Side-chain preferences of a minibinder against an AsnC-type helix-turn-helix protein

A tyrosine on a helix, with prolines to one side and arginines to the other, marked the site on this target, an HTH asnC-type domain-containing protein from Pseudomonadota. The binder was a 93-residue minibinder that faced the site with a beta sheet and its loops. All structures and effects described here came from computation, and none from experiment.

Target sequence: MPDAFDLRILTELQRDARISMPDLSEAVGLSAPACYRRVRALREQGAIEREAALVAPRTMGWLVTMIVLVTLETDKGRVVDDLVARLRQAREVIDVWYVTGDHDLVLQVAAQDMEHYDAFSRRVLHGEEHVRAFKTLVVMQHAKRLAPLPPA

Starting binder sequence: SEEKTLDGMRVTIRRHPRRTALEVDGKARRGRDVHLYVFVILEPDGRTLKAEFYKEKPGDNDELLAILYIPADNPDFIDVIAAKAAALLAALN

Computed backbone of the complex, before any changes:
Amino acid sequence: MPDAFDLRILTELQRDARISMPDLSEAVGLSAPACYRRVRALREQGAIEREAALVAPRTMGWLVTMIVLVTLETDKGRVVDDLVARLRQAREVIDVWYVTGDHDLVLQVAAQDMEHYDAFSRRVLHGEEHVRAFKTLVVMQHAKRLAPLPPA
Amino acid sequence: SEEKTLDGMRVTIRRHPRRTALEVDGKARRGRDVHLYVFVILEPDGRTLKAEFYKEKPGDNDELLAILYIPADNPDFIDVIAAKAAALLAALN
Repeated sequence: MPDAFDLRILTELQRDARISMPDLSEAVGLSAPACYRRVRALREQGAIEREAALVAPRTMGWLVTMIVLVTLETDKGRVVDDLVARLRQAREVIDVWYVTGDHDLVLQVAAQDMEHYDAFSRRVLHGEEHVRAFKTLVVMQHAKRLAPLPPA
Repeated sequence: SEEKTLDGMRVTIRRHPRRTALEVDGKARRGRDVHLYVFVILEPDGRTLKAEFYKEKPGDNDELLAILYIPADNPDFIDVIAAKAAALLAALN
């Protein structure tokens, strides 16, 4: 279990994963080597899941983002798991959520343009035996992205 | 991470995308094993590296031994750091 110092460290890392150990030391009140050792331990234990640059999709040529609401024909279980496995393999699919309510899955999808999105949807969602319907919401603006979570 | 032997010291180098940390295992003057941490950051002027050298001590009471400033464009800054580490080890009992 992370202690209070570990939680302070994680809070700073969520804001700036590139913070130097001397700066982290000042922020959390441990020596720089102590911070270094704790960060290493947190990575090894899986408390820090991954570290990656968050790249603007436009920079990579992926100019449109969609939220896709999927309704399935059947309740769920094996059918849902098979579809989700296929969705995980599609490079256009950024996130997949199982949700409650009137829909069964929510996808975040990126595409190079709407023609690419149309081709993707035909390949993965149209003709899929267990998809009853899907609704596409084109994202006009990503107003807030990946906010840090304070300790509970 | 990268390991090298320099002047009888075992040096482990961990390069983060924008920061460098080194761990140095060496011996003090009387042969005692010593572990050092070196944290290297680029100063706000964009031209100077600041290297902070710590000696590992029990209970997270690590001791800052020295601060060294190195031109950021020096291609041999790792060698400069290693030489400083060797000097610090030679000064320890």

Each mutant was built on the running best and compared with it, beginning with the starting design. The first had serine in place of Arg14 and tryptophan in place of Tyr54, both on strands. Arg14 had hydrogen-bonded to and leaned on target Tyr36, close to target Arg40, while Tyr54 had covered target Ala32 and Pro33. The modelled interaction got much stronger, and this mutant became the running best. Trp54 extended the contact to target Ser31, Ser14 only grazed the target tyrosine, and binder Ile41 reached target Pro22. A broader ring and less repulsion between positive charges may both have helped, but their shares could not be separated.

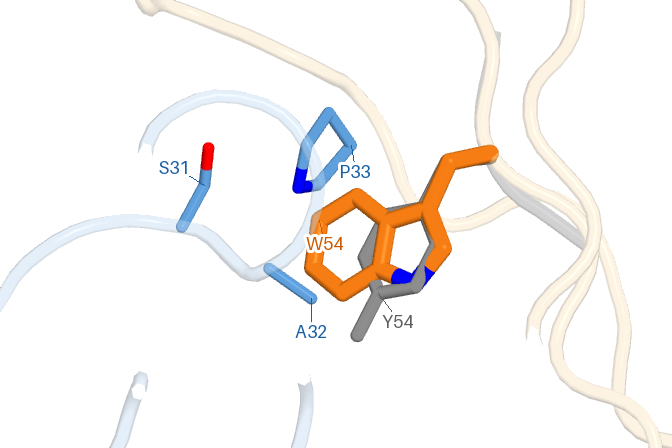
Tryptophan (orange) in place of binder Tyr54 (gray), with target Ser31, Ala32 and Pro33 in blue. Each close-up shows one of several predicted models, with close polar atoms joined by dashes; the text follows the consensus of the predictions, so the two can differ.

Next came leucine in place of Ser14, which had sat at the fringe of target Tyr36. The substitution was predicted to be harmless but no help, so serine stayed. Leucine did rest against the ring, suggesting that extra nonpolar contact here was worth little.

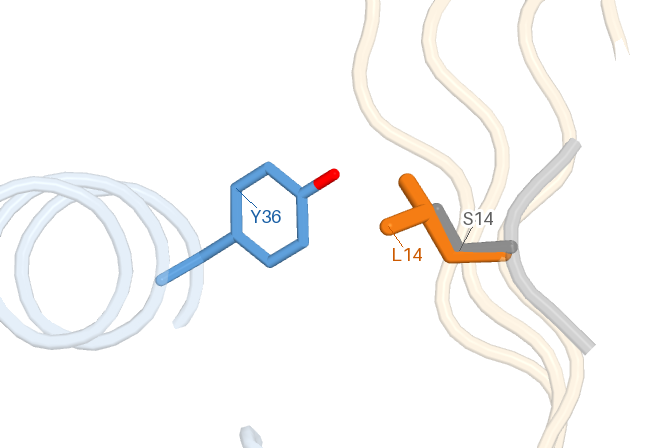
Leucine in place of binder Ser14, beside target Tyr36.

Another mutant put glutamate in place of Asp62, a loop residue that hydrogen-bonded to target Ser31, touched target Pro33 and formed a salt bridge with target Arg37. Predicted binding weakened sharply, and the mutant was set aside. The binder could no longer be placed reliably on the target. Since the charge was unchanged, the extra methylene probably carried the carboxylate out of position.

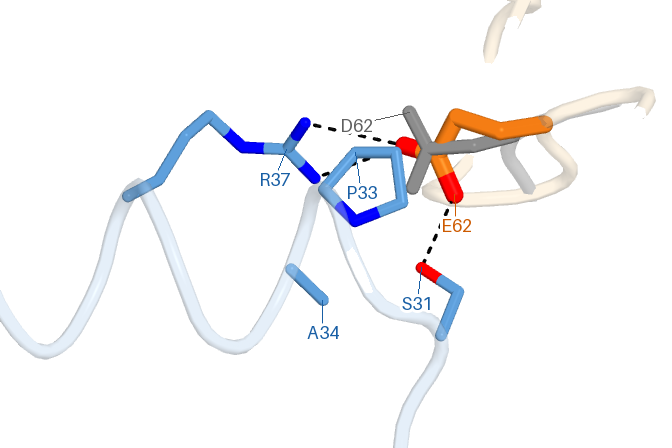
Glutamate in place of binder Asp62, with target Ser31, Pro33, Ala34 and Arg37.

Serine in place of Asp62 altered the same link to target Ser31, Pro33 and Arg37. It was predicted to be very harmful, and aspartate was kept. No dependable model of the complex emerged. Serine is short and can hydrogen-bond but cannot form a salt bridge, so the position seemed to need both the charge and the length of aspartate.

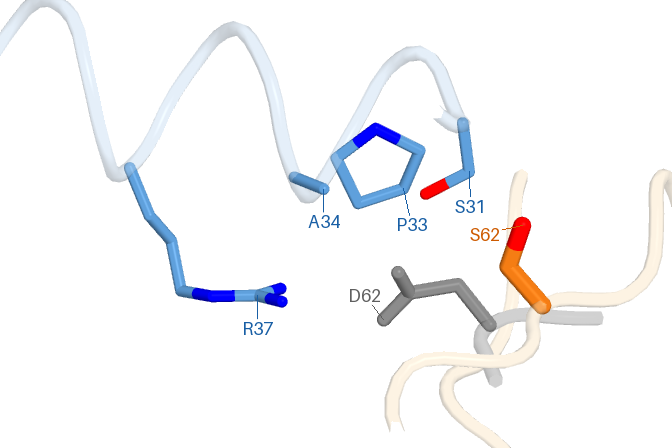
Serine in place of binder Asp62, with target Ser31, Pro33, Ala34 and Arg37.

Asparagine in place of Ile41 was then paired with tyrosine in place of Asp62. The isoleucine, on a strand, had lain against target Ser20 and Pro22, and the aspartate had joined target Ser31 and Arg37. The modelled interaction got far weaker, and neither substitution was retained. With the binding geometry uncertain, new contacts could not be read. Losing aspartate may have been enough, which left the effect of asparagine unknown.

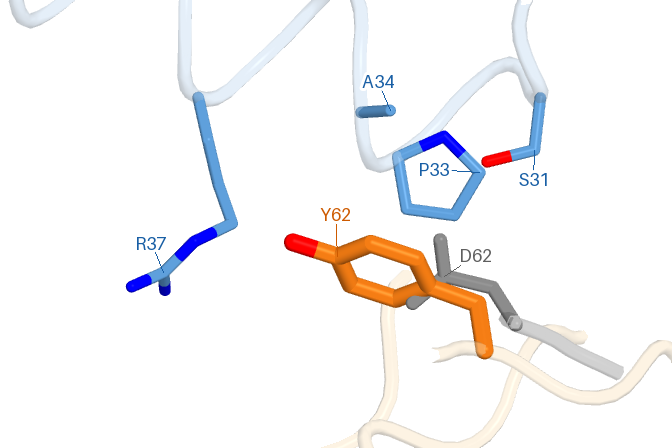
Tyrosine in place of binder Asp62, with target Ser31, Pro33, Ala34 and Arg37.

Two loop substitutions followed, lysine in place of Arg18 and asparagine in place of Glu56. Binder Arg18 had been near the target's own Arg18, and Glu56 had just brushed target Arg37. Together they were predicted to weaken binding greatly, and the running best stood. Lys18 made scant contact with target Arg18, while Asn56 gained a hydrogen bond to target Arg37. These contacts did not explain so large a loss.

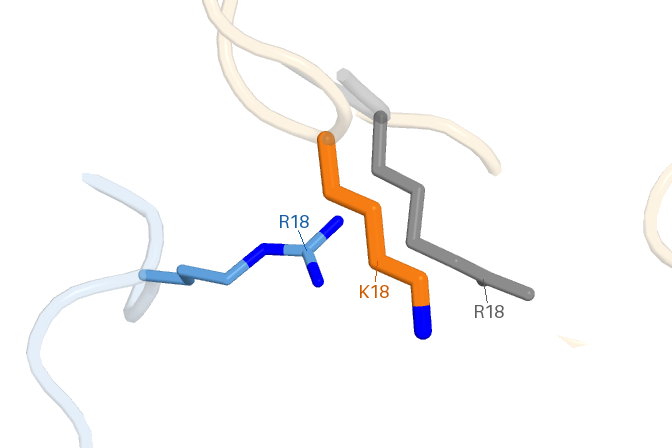
Lysine in place of binder Arg18, near target Arg18.

On the sheet, one mutant carried aspartate in place of both Phe39 and Glu52. Phe39 had nestled among target Met21, Pro22, Ala32, Pro33 and Tyr36, and Glu52 had touched target Pro22. The pair was predicted to be severely harmful and was dropped. It gave no trustworthy bound arrangement. Burying a charge in a largely nonpolar patch was the likely problem, although the shorter side chain at binder position 52 could have contributed.

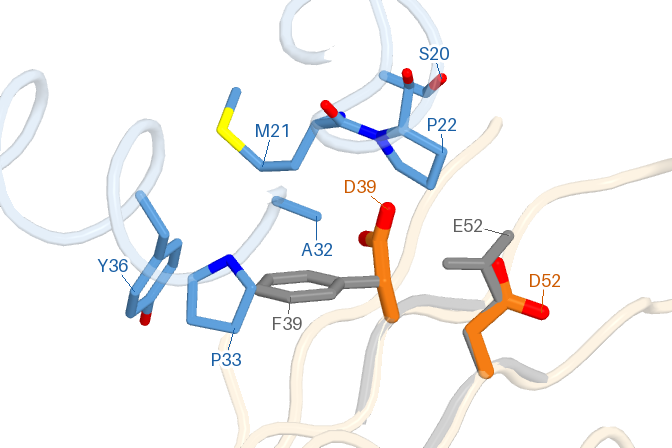
Aspartates in place of binder Phe39 and Glu52, laid onto the earlier design's pose, with target Ser20, Met21, Pro22, Ala32, Pro33 and Tyr36.

Tyrosine went in place of Arg19, a strand residue that in the running best touched target Arg18 and hydrogen-bonded to the backbone of target Ala17 and Arg18. This was predicted to strengthen binding, and the mutant took over as the running best. Tyr19 settled against target Ser20 and Met21. Elsewhere, binder Asp60 gained a salt bridge to target Arg38, while hydrogen bonds from binder Glu23 to target Tyr36 and from binder Tyr37 to target Arg37 were lost. A neutral ring plausibly suited the methionine and eased the crowding of positive charge near target Arg18.

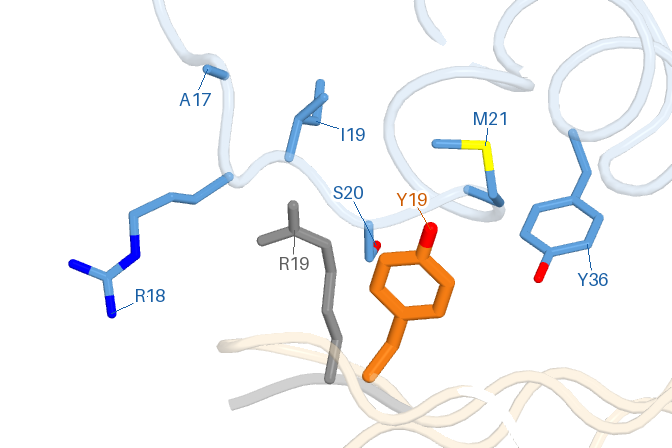
Tyrosine in place of binder Arg19, with target Ala17 through Met21 and Tyr36.

Leucine in place of Trp54 changed the side chain then covering target Ser31 and Pro33. The modelled interaction got weaker, so tryptophan remained. Leucine reached only the proline, which suggested that a wide, flat ring fitted this surface better than a smaller branched group.

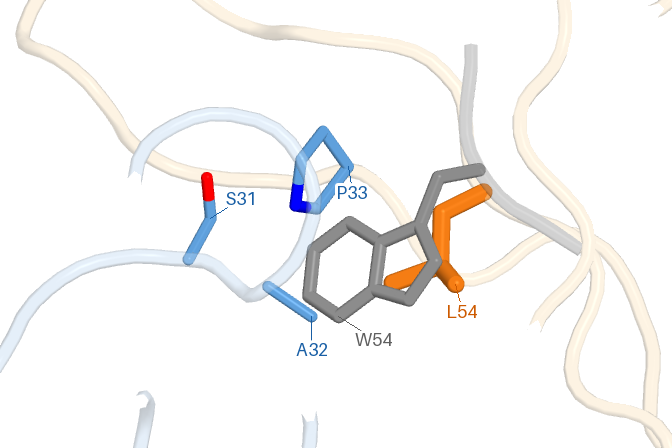
Leucine in place of binder Trp54, with target Ser31, Ala32 and Pro33.

The next mutant combined asparagine in place of Phe39 with tryptophan in place of Asp62. The phenylalanine had spanned the patch between target Met21 and Tyr36, and the aspartate had engaged target Ser31, Pro33 and Arg37. Predicted binding fell steeply, and both substitutions were discarded. The binder's position on the target became uncertain. Lost nonpolar packing and a lost salt bridge were both plausible causes.

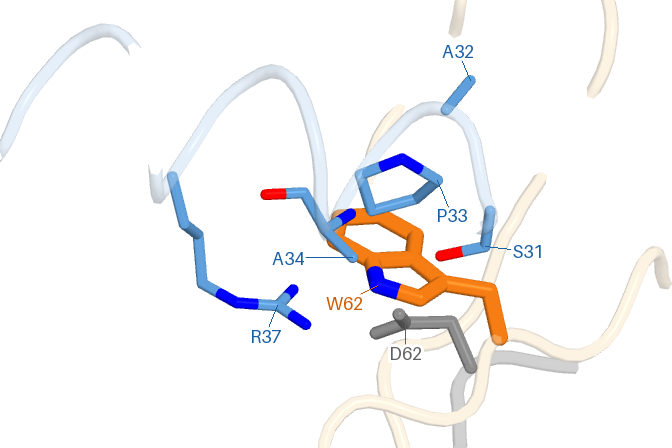
Tryptophan in place of binder Asp62, laid onto the earlier design's pose, with target Ser31 through Ala34 and Arg37.

Glutamate in place of Pro17 came with tryptophan in place of Glu52. The loop proline had rested on target Arg18, and Glu52 on target Pro22. The modelled interaction was essentially unchanged, and the mutant was not adopted. Both contacts persisted, Glu17 added a salt bridge to target Arg18, and binder Glu56 formed one with target Arg37. Such bridges may gain little where water competes for the charges, or the two substitutions may have offset each other.

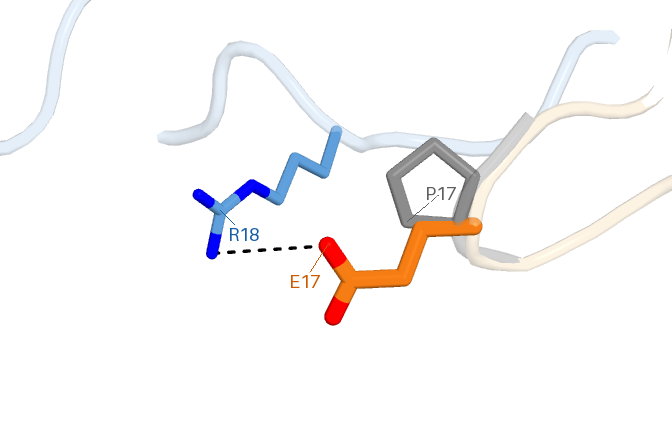
Glutamate in place of binder Pro17, beside target Arg18.

Tryptophan in place of Tyr37 enlarged a strand residue lying across target Pro33, Tyr36 and Arg37. Predicted binding held about level, and tyrosine stayed. The new ring kept the same partners, while target Tyr36 gained contact with binder His16 and Tyr19 and lost it with binder Glu23. Either aromatic apparently covered this part of the helix adequately.

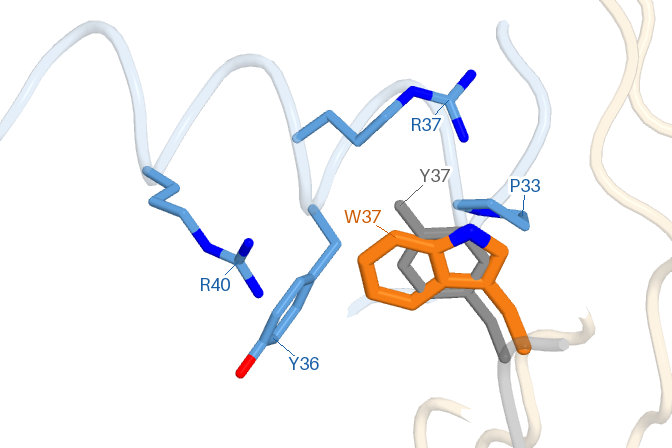
Tryptophan in place of binder Tyr37, with target Pro33, Tyr36, Arg37 and Arg40.

Histidine was tried in place of Phe39, whose ring met target Met21, Pro22, Ala32, Pro33 and Tyr36. It was predicted to weaken binding and was not kept. His39 retained only target Pro22, and neighbouring contacts shifted, with binder Tyr37 trading target Arg37 for Ala32. The smaller, more polar ring probably filled the nonpolar patch poorly.

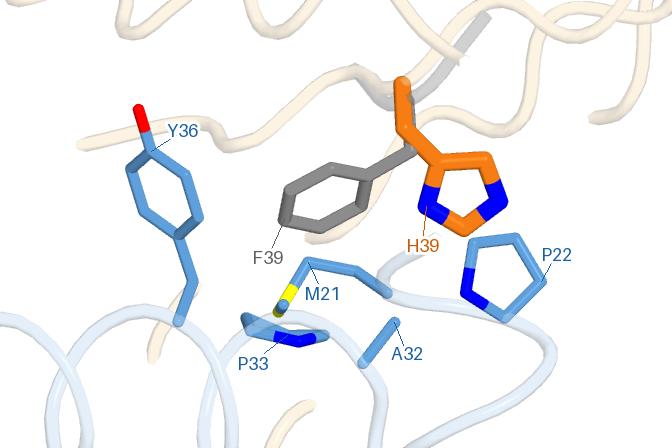
Histidine in place of binder Phe39, with target Met21, Pro22, Ala32, Pro33 and Tyr36.

Serine in place of Ala21, a strand residue against target Tyr36, accompanied tyrosine in place of Phe39 in that same patch. The combination was predicted to be harmful, leaving the running best as it was. Tyr39 kept all of phenylalanine's partners, whereas Ser21 nearly lost touch with target Tyr36. Either new hydroxyl could have been costly to bury, and neither was tested alone.

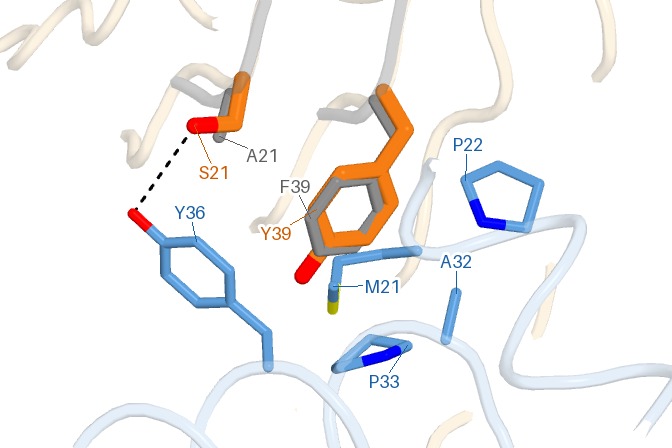
Tyrosine in place of binder Phe39 and serine in place of binder Ala21, with target Met21, Pro22, Ala32, Pro33 and Tyr36.

Leucine was also put in place of both Arg18 and Tyr19. Binder Arg18 by then touched target Arg18 and formed a salt bridge with target Asp16, while Tyr19 lay on target Ser20 and Met21. The modelled interaction got much weaker, and the mutant was rejected. Leu18 still met target Arg18 but had no charge to pair, Leu19 made no consistent contact, and binder Asp60 lost its bridge to target Arg38. Regained hydrogen bonds from binder Glu23 and Tyr37 apparently did not compensate. Both mutants lacking binder Arg18 fared badly, hinting that it mattered, though each carried a second substitution.

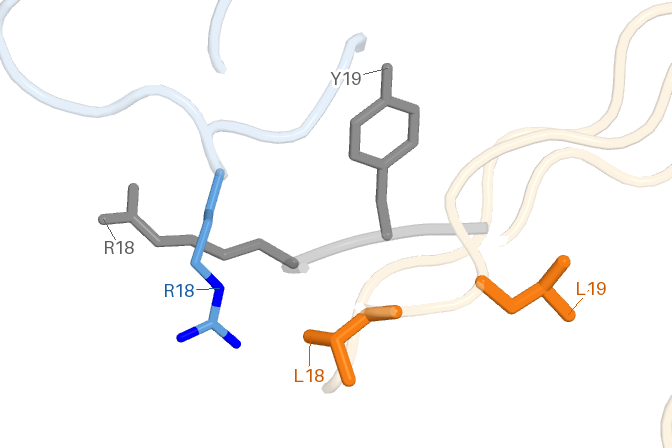
Leucines in place of binder Arg18 and Tyr19, with the old binder laid onto the new pose, near target Arg18.

The best design overall had serine in place of Arg14, tyrosine in place of Arg19 and tryptophan in place of Tyr54. It was predicted to bind far more strongly than the start, through a confidently modelled interface in which Ser14 hydrogen-bonded to target Tyr36.

Final binder sequence: SEEKTLDGMRVTISRHPRYTALEVDGKARRGRDVHLYVFVILEPDGRTLKAEFWKEKPGDNDELLAILYIPADNPDFIDVIAAKAAALLAALN

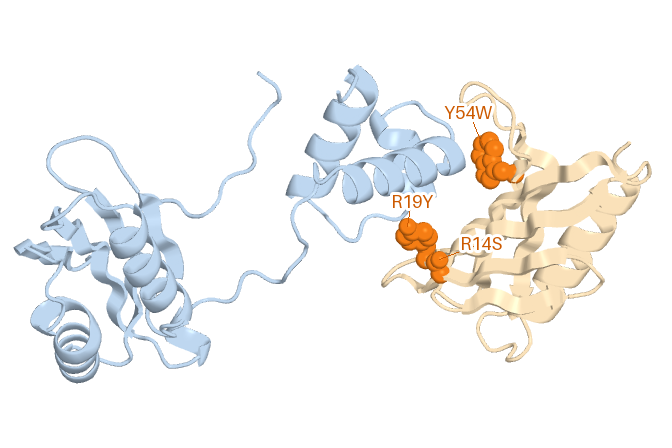
The final complex, with the target pale blue, the binder pale orange and the side chains that differ from the start as orange spheres.

The predictions favored an aromatic binder face over the target's prolines and their neighbours: phenylalanine at 39 in the central nonpolar patch, tryptophan at 54 over target Ser31 and Pro33, tyrosine at 19 against target Ser20 and Met21, and tyrosine or tryptophan at 37. At the rim they favored aspartate at binder position 62, linking target Ser31 and Arg37. Binder Glu23 and Asp60 also paired with target arginines but were never varied. Binder position 14 accepted serine or leucine, and the case for keeping binder Arg18 and Ala21 rested on double mutants. The substitutions to avoid, by these predictions, were a polar or charged side chain at 39, a smaller aliphatic one at 54, and any departure from aspartate at 62, even to glutamate.